Side-chain replacements in a minibinder against Imm6

The target is immunity protein Imm6, from Bacillota.

Target sequence: MNQFDNLSVDAKVTYLLSLTELIISNISNSEGYDVAVESIEKCWEWVKFKNIEPHNLYHYLENMDENDVMTYMQIEDDKKRESVWICIGNALAYTIWEAYQYNKEKYLPQTIESVDYNTIESFITNFDQVYLDNVLADKLLNYLEIKYSKDSNEQVDINLIKTYIIEIVEK

Starting binder sequence: DILEILEREYEFLSKEIEEFKEDSEKRKEELKKQLEELNLSDEIKKDILKEFSYEVETVYRAYKILRWGVLYLIKQLR

Co-folded model of the target and the binder:
């Protein structure tokens, strides 16, 4: 089902980031949790303002200091927490890919060049391993497709979307 | 034994990575100095430094992938 492909760019990133926030607390005791949280916050900042250099976002995914999402994902030893890290990594990688496209950058890191539909499939597969409500992701996807399709002129209202998520989680 | 061999390979790759990082930083500083001696636009200098950084990160990632593979095998044996 290609409903994700029908979303606007901002809606696509918002979808992944919103779902990630539902599960990120599962790694609150893992090494690198602060980096994971900051990486997601920087992705939200990019969605809102488009003001972050793509390479600076990329360094949250991997950097020469090994203080990055890829490193903490690789050293994680719990299967459930590993799935959370994979979701974070896929959401971050997709956002970085969109940031490079937005800036029309000539050079992409090799990891970002490989971002494709499998990145999204991996996100969903791993999200389903962690989050108990199997229909929430589908409900959010339907909501976003109706309101923020790629043909829509609507600017993504992140606060409205978060309100919608709270409503369907509490029900 | 196999676990001991893998643990030694992990430490060897970690050392190789640190040496690569140190050498890359020295080469980057040399490149910056060479670019300042050339009468090039800031845009061209920025492009050259970006290309250098991409190449360094590509090699670095290859090292990290190898070490991550070794770590995976260690985890399977423990």
């Amino acid at each position: 089902m290609n409903q994700f492909d029908n979303l606007s760019v901002d809606a696509k990133v918002t979808y992944l980031l919103s779902l990630t926030e539902l599960i990120i607390s599962n790694i609150s005791n893992s090494e690198g949790y602060d980096v994971a949280v900051e990486s997601i916050e920087k992705c939200w900042e990019w969605v809102k303002f488009k003001n972050i250099e793509p390479h600076n976002l990329y360094h949250y995914l991997e950097n020469m200091d090994e203080n990055d999402v890829m490193t903490y994902m690789q050293i994680e030893d719990d299967k459930k927490r590993e799935s959370v890290w994979i979701c974070i990594g896929n959401a971050l990688a997709y956002t970085i890919w969109e940031a490079y496209q937005y800036n029309k950058e000539k050079y992409l890191p090799q990891t970002i060049e490989s971002v494709d539909y499998n990145t999204i499939e991996s996100f969903i597969t791993n999200f389903d391993q962690v989050y108990l409500d199997n229909v929430l992701a589908d409900k959010l996807l339907n909501y976003l497709e109706i309101k923020y399709s790629k043909d829509s002129n609507e600017q993504v209202d992140i606060n409205l979307i978060k309100t919608y998520i709270i409503e369907i989680v509490e029900k | 034994d196999i676990l001991e061999i893998l643990e030694r390979e992990y430490e060897f790759l970690s050392k190789e990575i640190e040496e690569f990082k140190e050498d890359s930083e020295k080469r980057k500083e040399e490149l910056k100095k060479q670019l300042e001696e050339l009468n090039l636009s800031d845009e061209i200098k920025k492009d050259i430094l970006k290309e250098f950084s991409y190449e360094v990160e590509t090699v670095y990632r290859a090292y990290k992938i190898l070490r991550w593979g070794v770590l995976y095998l260690i985890k399977q044996l423990r």

All structures and binding outcomes described here are computed predictions, not measurements.

1. The starting design is the first reference. In its second helix, Tyr54 rests against target Leu108 and Leu71 against target Gln74. Is predicted binding enhanced by p.Tyr54Phe together with p.Leu71Val? No, it is predicted to be diminished, and the reference stays. The variant cannot be placed reliably on the target, so no contacts explain the result. The missing hydroxyl, the shorter side chain at 71, or both could be responsible.

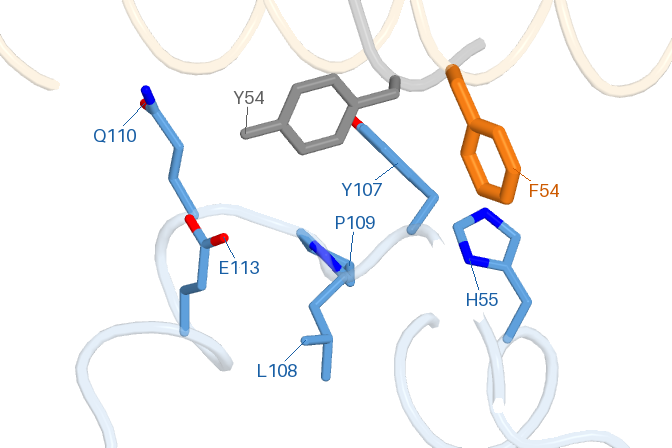
The p.Tyr54Phe site, with the old side chain in gray, the new one in orange, and target residues including Tyr107 and Leu108 in blue. Only one of the repeated predictions is pictured each time, with dashes for its possible hydrogen bonds; some don't hold up in repeat predictions, and the text doesn't count them.

2. Binder Trp68 lies against Met70 and Gln74 on a target helix. Does the p.Trp68His variant gain or lose predicted affinity? Neither; computed affinity is about the same, and the replacement is not kept. His68 touches Gln74 but not Met70, while binder Lys64 gains a salt bridge and binder Arg61 loses one. The smaller ring appears tolerable here.

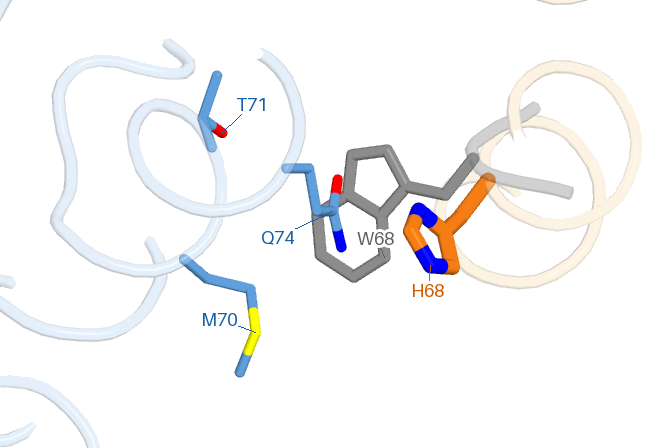
The p.Trp68His replacement beside target Met70, Thr71 and Gln74.

3. Binder Glu51 hydrogen-bonds to target Tyr107, and binder Arg61 forms a salt bridge with target Glu62. Is the variant with p.Glu51Lys and p.Arg61His expected to bind less well than the reference? No, it is predicted to bind better and becomes the reference. Lys51 lies along Tyr107, His61 hydrogen-bonds to target Glu62 and Thr111, and new salt bridges join binder Lys21 and Asp47 to target Asp65 and Lys106, respectively. This wider polar network may explain the gain, but neither replacement can be credited alone.

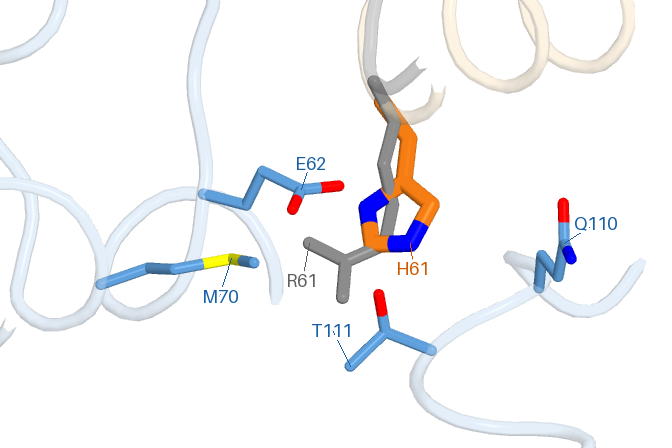
The p.Arg61His replacement among target Glu62, Met70, Gln110 and Thr111.

4. Binder Tyr60 touches target loop residues Asn63 and Met64 and hydrogen-bonds to the Asn63 backbone. Does p.Tyr60Ile enhance modelled binding? No, the prediction is essentially unaltered, so Tyr60 stays. Ile60 retains the Met64 contact, and binder Lys64 leaves target Asp68 and Thr71 to bond with the Asn63 backbone. Nonpolar contact and this substitute bond may together make up for the tyrosine.

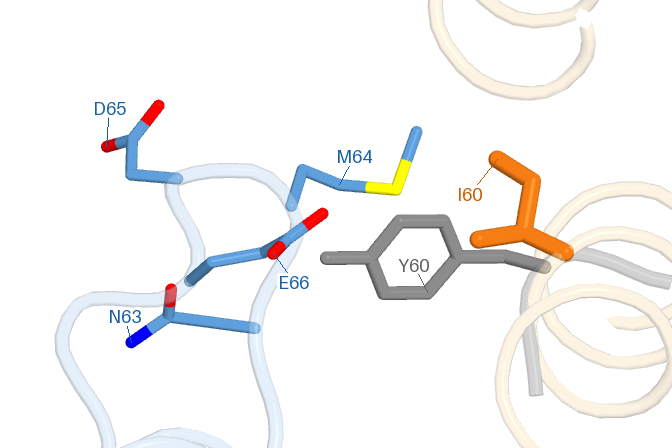
The p.Tyr60Ile replacement next to target Asn63, Met64, Asp65 and Glu66.

5. Binder Tyr54 sits against target Tyr107, Leu108 and Pro109, while binder Lys64 pairs with target Asp68 and hydrogen-bonds to Thr71. Is predicted affinity gained or lost with p.Tyr54Phe plus p.Lys64Trp? The variant loses predicted affinity and is set aside. Phe54 keeps the same loop contacts, whereas Trp64 meets target Glu66, Met70 and Gln74 without the lysine's polar bonds. Removing a positive charge beside acidic residues is plausibly costly, though the effects of the two replacements cannot be separated.

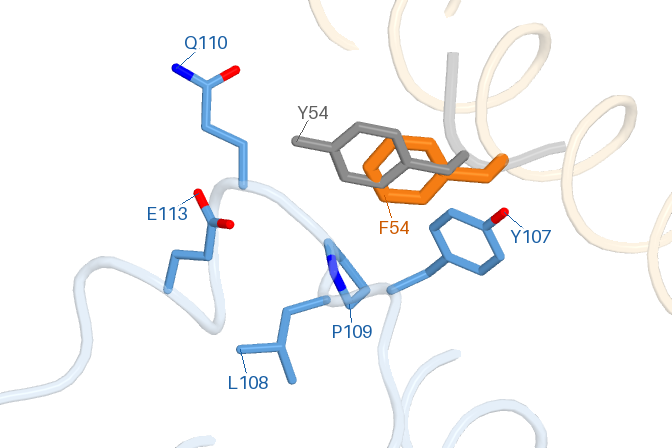
The p.Tyr54Phe replacement near target Tyr107, Leu108, Pro109 and Glu113.

6. The reference still has Lys64, bonded to target Asp68 and Thr71. Is the p.Lys64Arg variant predicted to bind less well? No, it binds better in the model and is the new reference. Arg64 keeps both bonds and also leans on target Glu66. Its broad guanidinium group can donate hydrogen bonds in several directions, which probably suits this acidic loop better than lysine's single amino group.

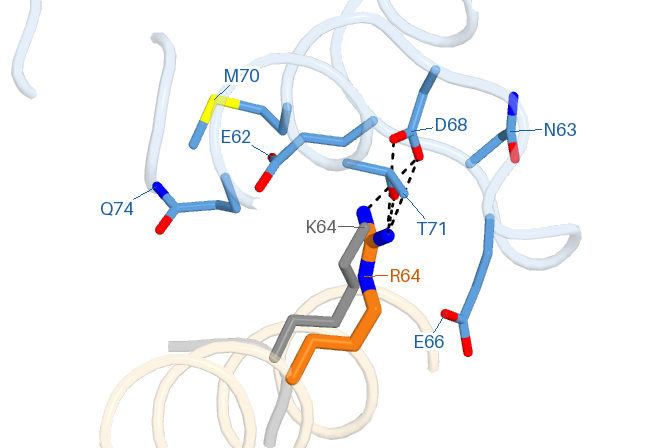
The p.Lys64Arg replacement facing target Glu62, Glu66, Asp68 and Thr71.

7. Binder Trp68 continues to cover target Met70 and Gln74. Is computed binding enhanced by p.Trp68Tyr? No, computed binding is diminished, and tryptophan is retained. Tyr68 reaches only Gln74. Histidine also gives up Met70, with no evident penalty in an earlier reference, so that lost contact does not explain the result by itself.

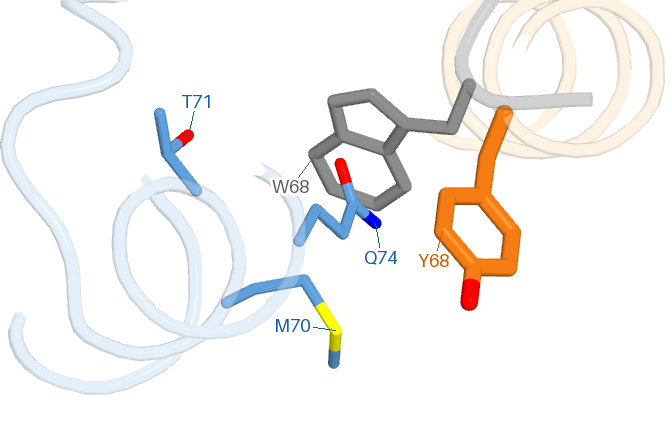
The p.Trp68Tyr replacement alongside target Met70, Thr71 and Gln74.

8. Binder Arg64 engages target Glu66, Asp68 and Thr71. Does the p.Arg64Leu variant gain or lose modelled affinity? It loses modelled affinity, and the reference stands. Leu64 still touches Glu66, but a hydrocarbon side chain can supply neither the salt bridge to Asp68 nor the hydrogen bond to Thr71. Filling the space seems insufficient at so polar a site.

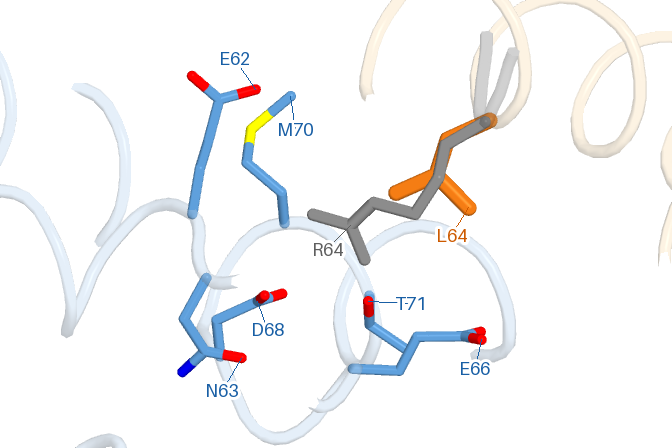
The p.Arg64Leu replacement near target Glu62, Glu66, Asp68 and Thr71.

9. Binder Arg64 bonds with target Asp68 and Thr71, and Lys75, near the binder's C terminus, hydrogen-bonds to the backbone of target Gln74. Is the variant with p.Arg64Ala and p.Lys75Arg expected to bind less well than the reference? Yes, far less well by prediction, and it is dropped. Ala64 only grazes target Glu66, and Arg75 scarcely reaches target Ile75. Losing polar bonds at both sites probably accounts for the large decline, in unknown shares.

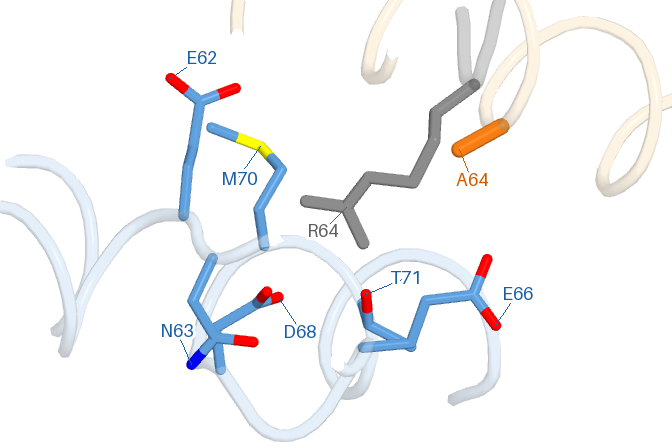
The p.Arg64Ala replacement with target Glu62, Glu66, Asp68 and Thr71.

10. Binder Trp68 contacts target Met70 and Gln74, and binder Lys75 bonds to the backbone of that same glutamine. Do p.Trp68Val and p.Lys75Ile together enhance predicted binding? No, it is predicted to be greatly diminished, and neither is kept. No dependable bound arrangement emerges. Removing a large ring and a charged hydrogen-bond donor together may loosen this end of the helix from the target.

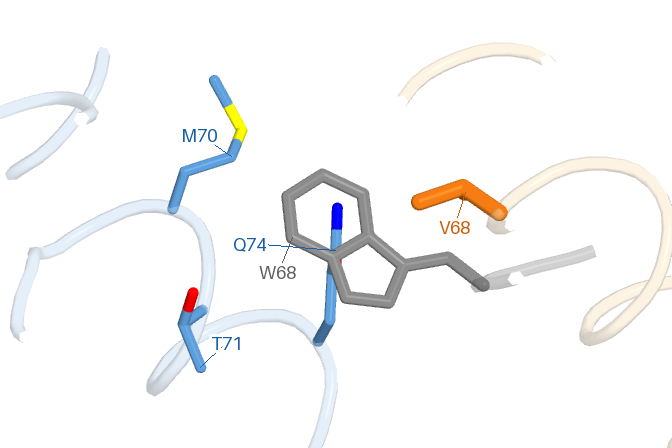
The p.Trp68Val replacement opposite target Met70, Thr71 and Gln74.

11. Binder Arg67 makes a salt bridge with target Glu66. Does predicted affinity rise or fall with p.Arg67His? It is predicted to fall, so Arg67 remains. His67 finds no lasting partner, and binder Arg64 loses its bridge to target Asp68. Histidine, shorter and mostly uncharged, seems a poor match for the acidic loop from this position, even though binder Lys21 now pairs with Glu66.

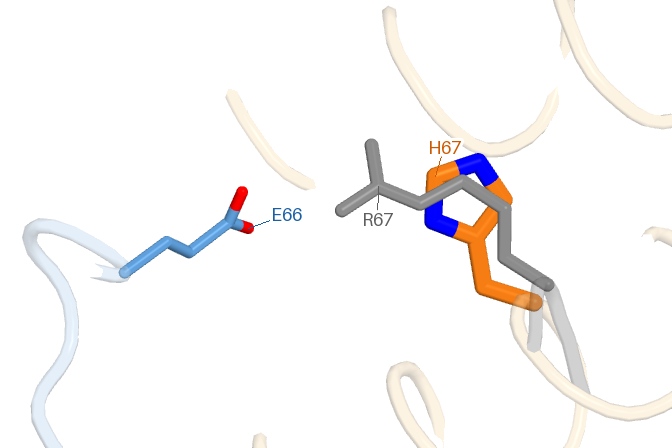
The p.Arg67His replacement and target Glu66.

12. In the current reference, binder Tyr54 nestles against target His55, Tyr107 and Pro109. Does the p.Tyr54Lys variant bind less well in the model? No, it is predicted to bind better and takes over as the reference. Lys54 runs along target Tyr107 and Leu108 and forms a salt bridge with target Glu113. Its methylene chain likely preserves nonpolar contact while its tip adds a charge pairing unavailable to tyrosine or phenylalanine.

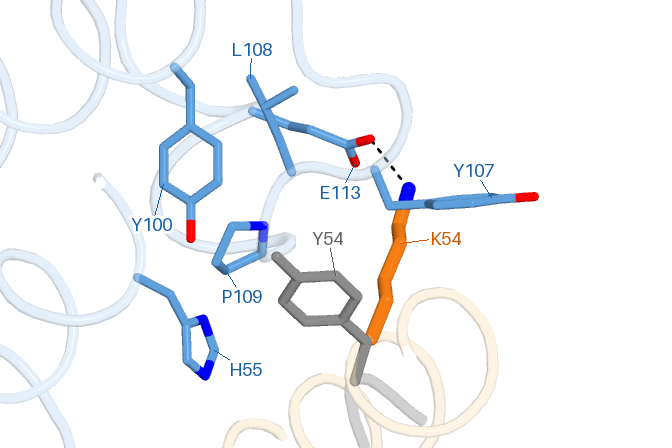
The p.Tyr54Lys replacement among target His55, Tyr107, Leu108, Pro109 and Glu113.

13. Binder Lys75 hydrogen-bonds to the backbone of target Gln74 and Glu76. Is modelled binding enhanced by p.Lys75Tyr? No, modelled binding is sharply diminished, and lysine stays. The variant has no trustworthy placement from which to read contacts. A flexible amine may reach backbone carbonyls in a way that a rigid aromatic ring cannot.

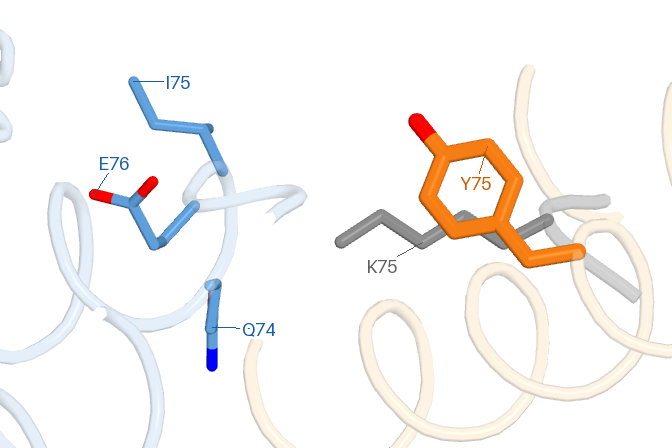
The p.Lys75Tyr replacement beside target Gln74, Ile75 and Glu76.

14. Binder Arg64 now forms salt bridges with target Glu66 and Asp68 and a hydrogen bond with Thr71. Does the p.Arg64Glu variant gain or lose computed affinity? It loses a great deal of computed affinity and is discarded. The bound structure is uncertain, but the charge reversal would be expected to turn attraction to the acidic loop into repulsion.

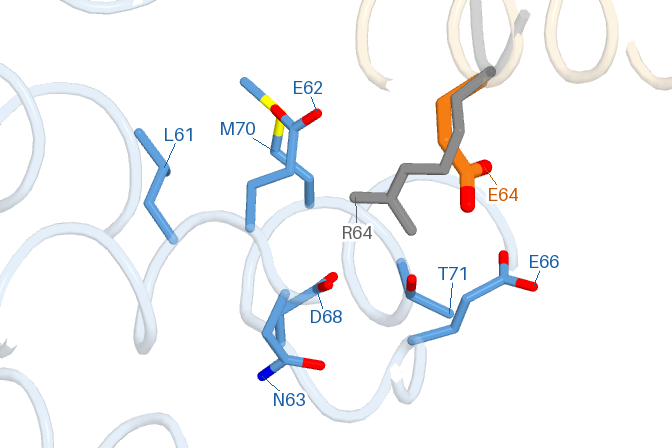
The p.Arg64Glu variant laid onto the earlier design's pose, near target Glu62, Glu66, Asp68 and Thr71.

15. Binder Glu57 hydrogen-bonds to His55 and touches Tyr58, both on a target helix. Is the p.Glu57Tyr variant predicted to bind less well than the reference? No, its predicted binding is better, and it becomes the reference. Tyr57 fits against target His55, Tyr58, Glu62 and Met64 and hydrogen-bonds to target His59. The ring probably covers this surface more fully while still offering a polar group, and removing a negative charge near Glu62 may also help.

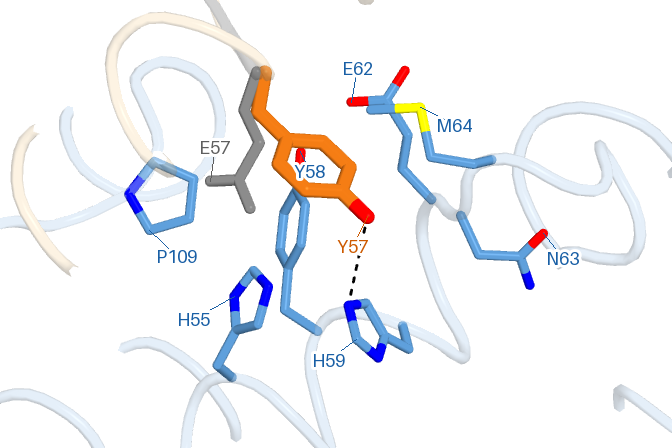
The p.Glu57Tyr replacement amid target His55, Tyr58, His59, Glu62 and Met64.

16. Binder Thr58 makes only glancing contact with target Gln110. Is predicted binding enhanced by p.Thr58Asp? No, it is essentially unaltered in the model, and Thr58 is kept. Asp58 presses against Gln110 and hydrogen-bonds to its backbone. The cost of stripping water from a carboxylate may cancel the benefit of the new bond.

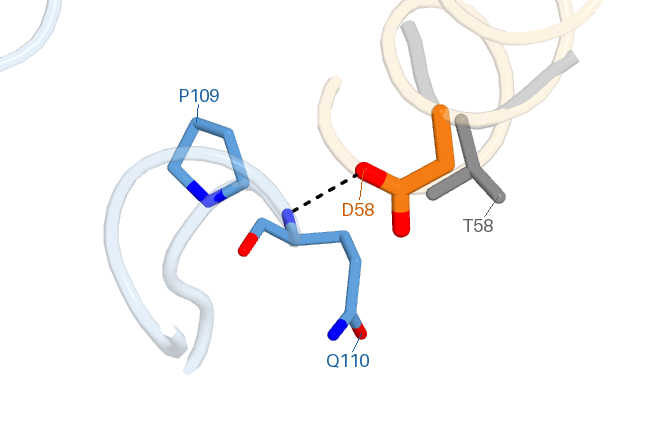
The p.Thr58Asp replacement next to target Pro109 and Gln110.

The best design overall is variant 15, which carries p.Glu51Lys, p.Tyr54Lys, p.Glu57Tyr, p.Arg61His and p.Lys64Arg. It is predicted to bind far better than the starting design, and its interface is modelled with confidence.

Final binder sequence: DILEILEREYEFLSKEIEEFKEDSEKRKEELKKQLEELNLSDEIKKDILKKFSKEVYTVYHAYRILRWGVLYLIKQLR

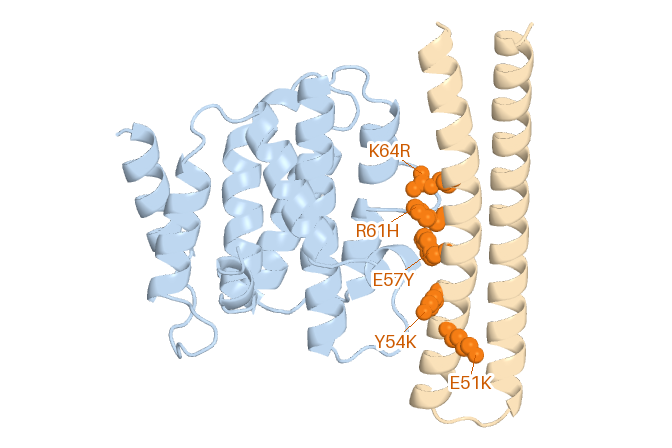
The whole final complex, with the target in pale blue, the binder in pale orange, and side chains that differ from the start as orange spheres.

The predictions favor a binder whose second helix presents positive charge to the acidic residues of Imm6. Arginine is the best residue tried at binder position 64, where it ultimately pairs with target Glu62, Glu66 and Asp68 and hydrogen-bonds to Thr71, with binder Arg67 also engaging Glu66. Lysine is favored at binder position 54, reaching target Glu113, and at 75, where it meets the target backbone and Asp77.

Rings are favored between these charges: binder Tyr57 against the target surface from His55 to Met64, and binder Trp68 over target Met70 and Gln74, where histidine is tolerated. Binder Lys51 and His61 are supported only as a pair, while isoleucine at 60 and aspartate at 58 make little predicted difference. The predictions argue against a neutral or acidic residue at binder position 64, histidine at 67, and tyrosine at 68 or 75.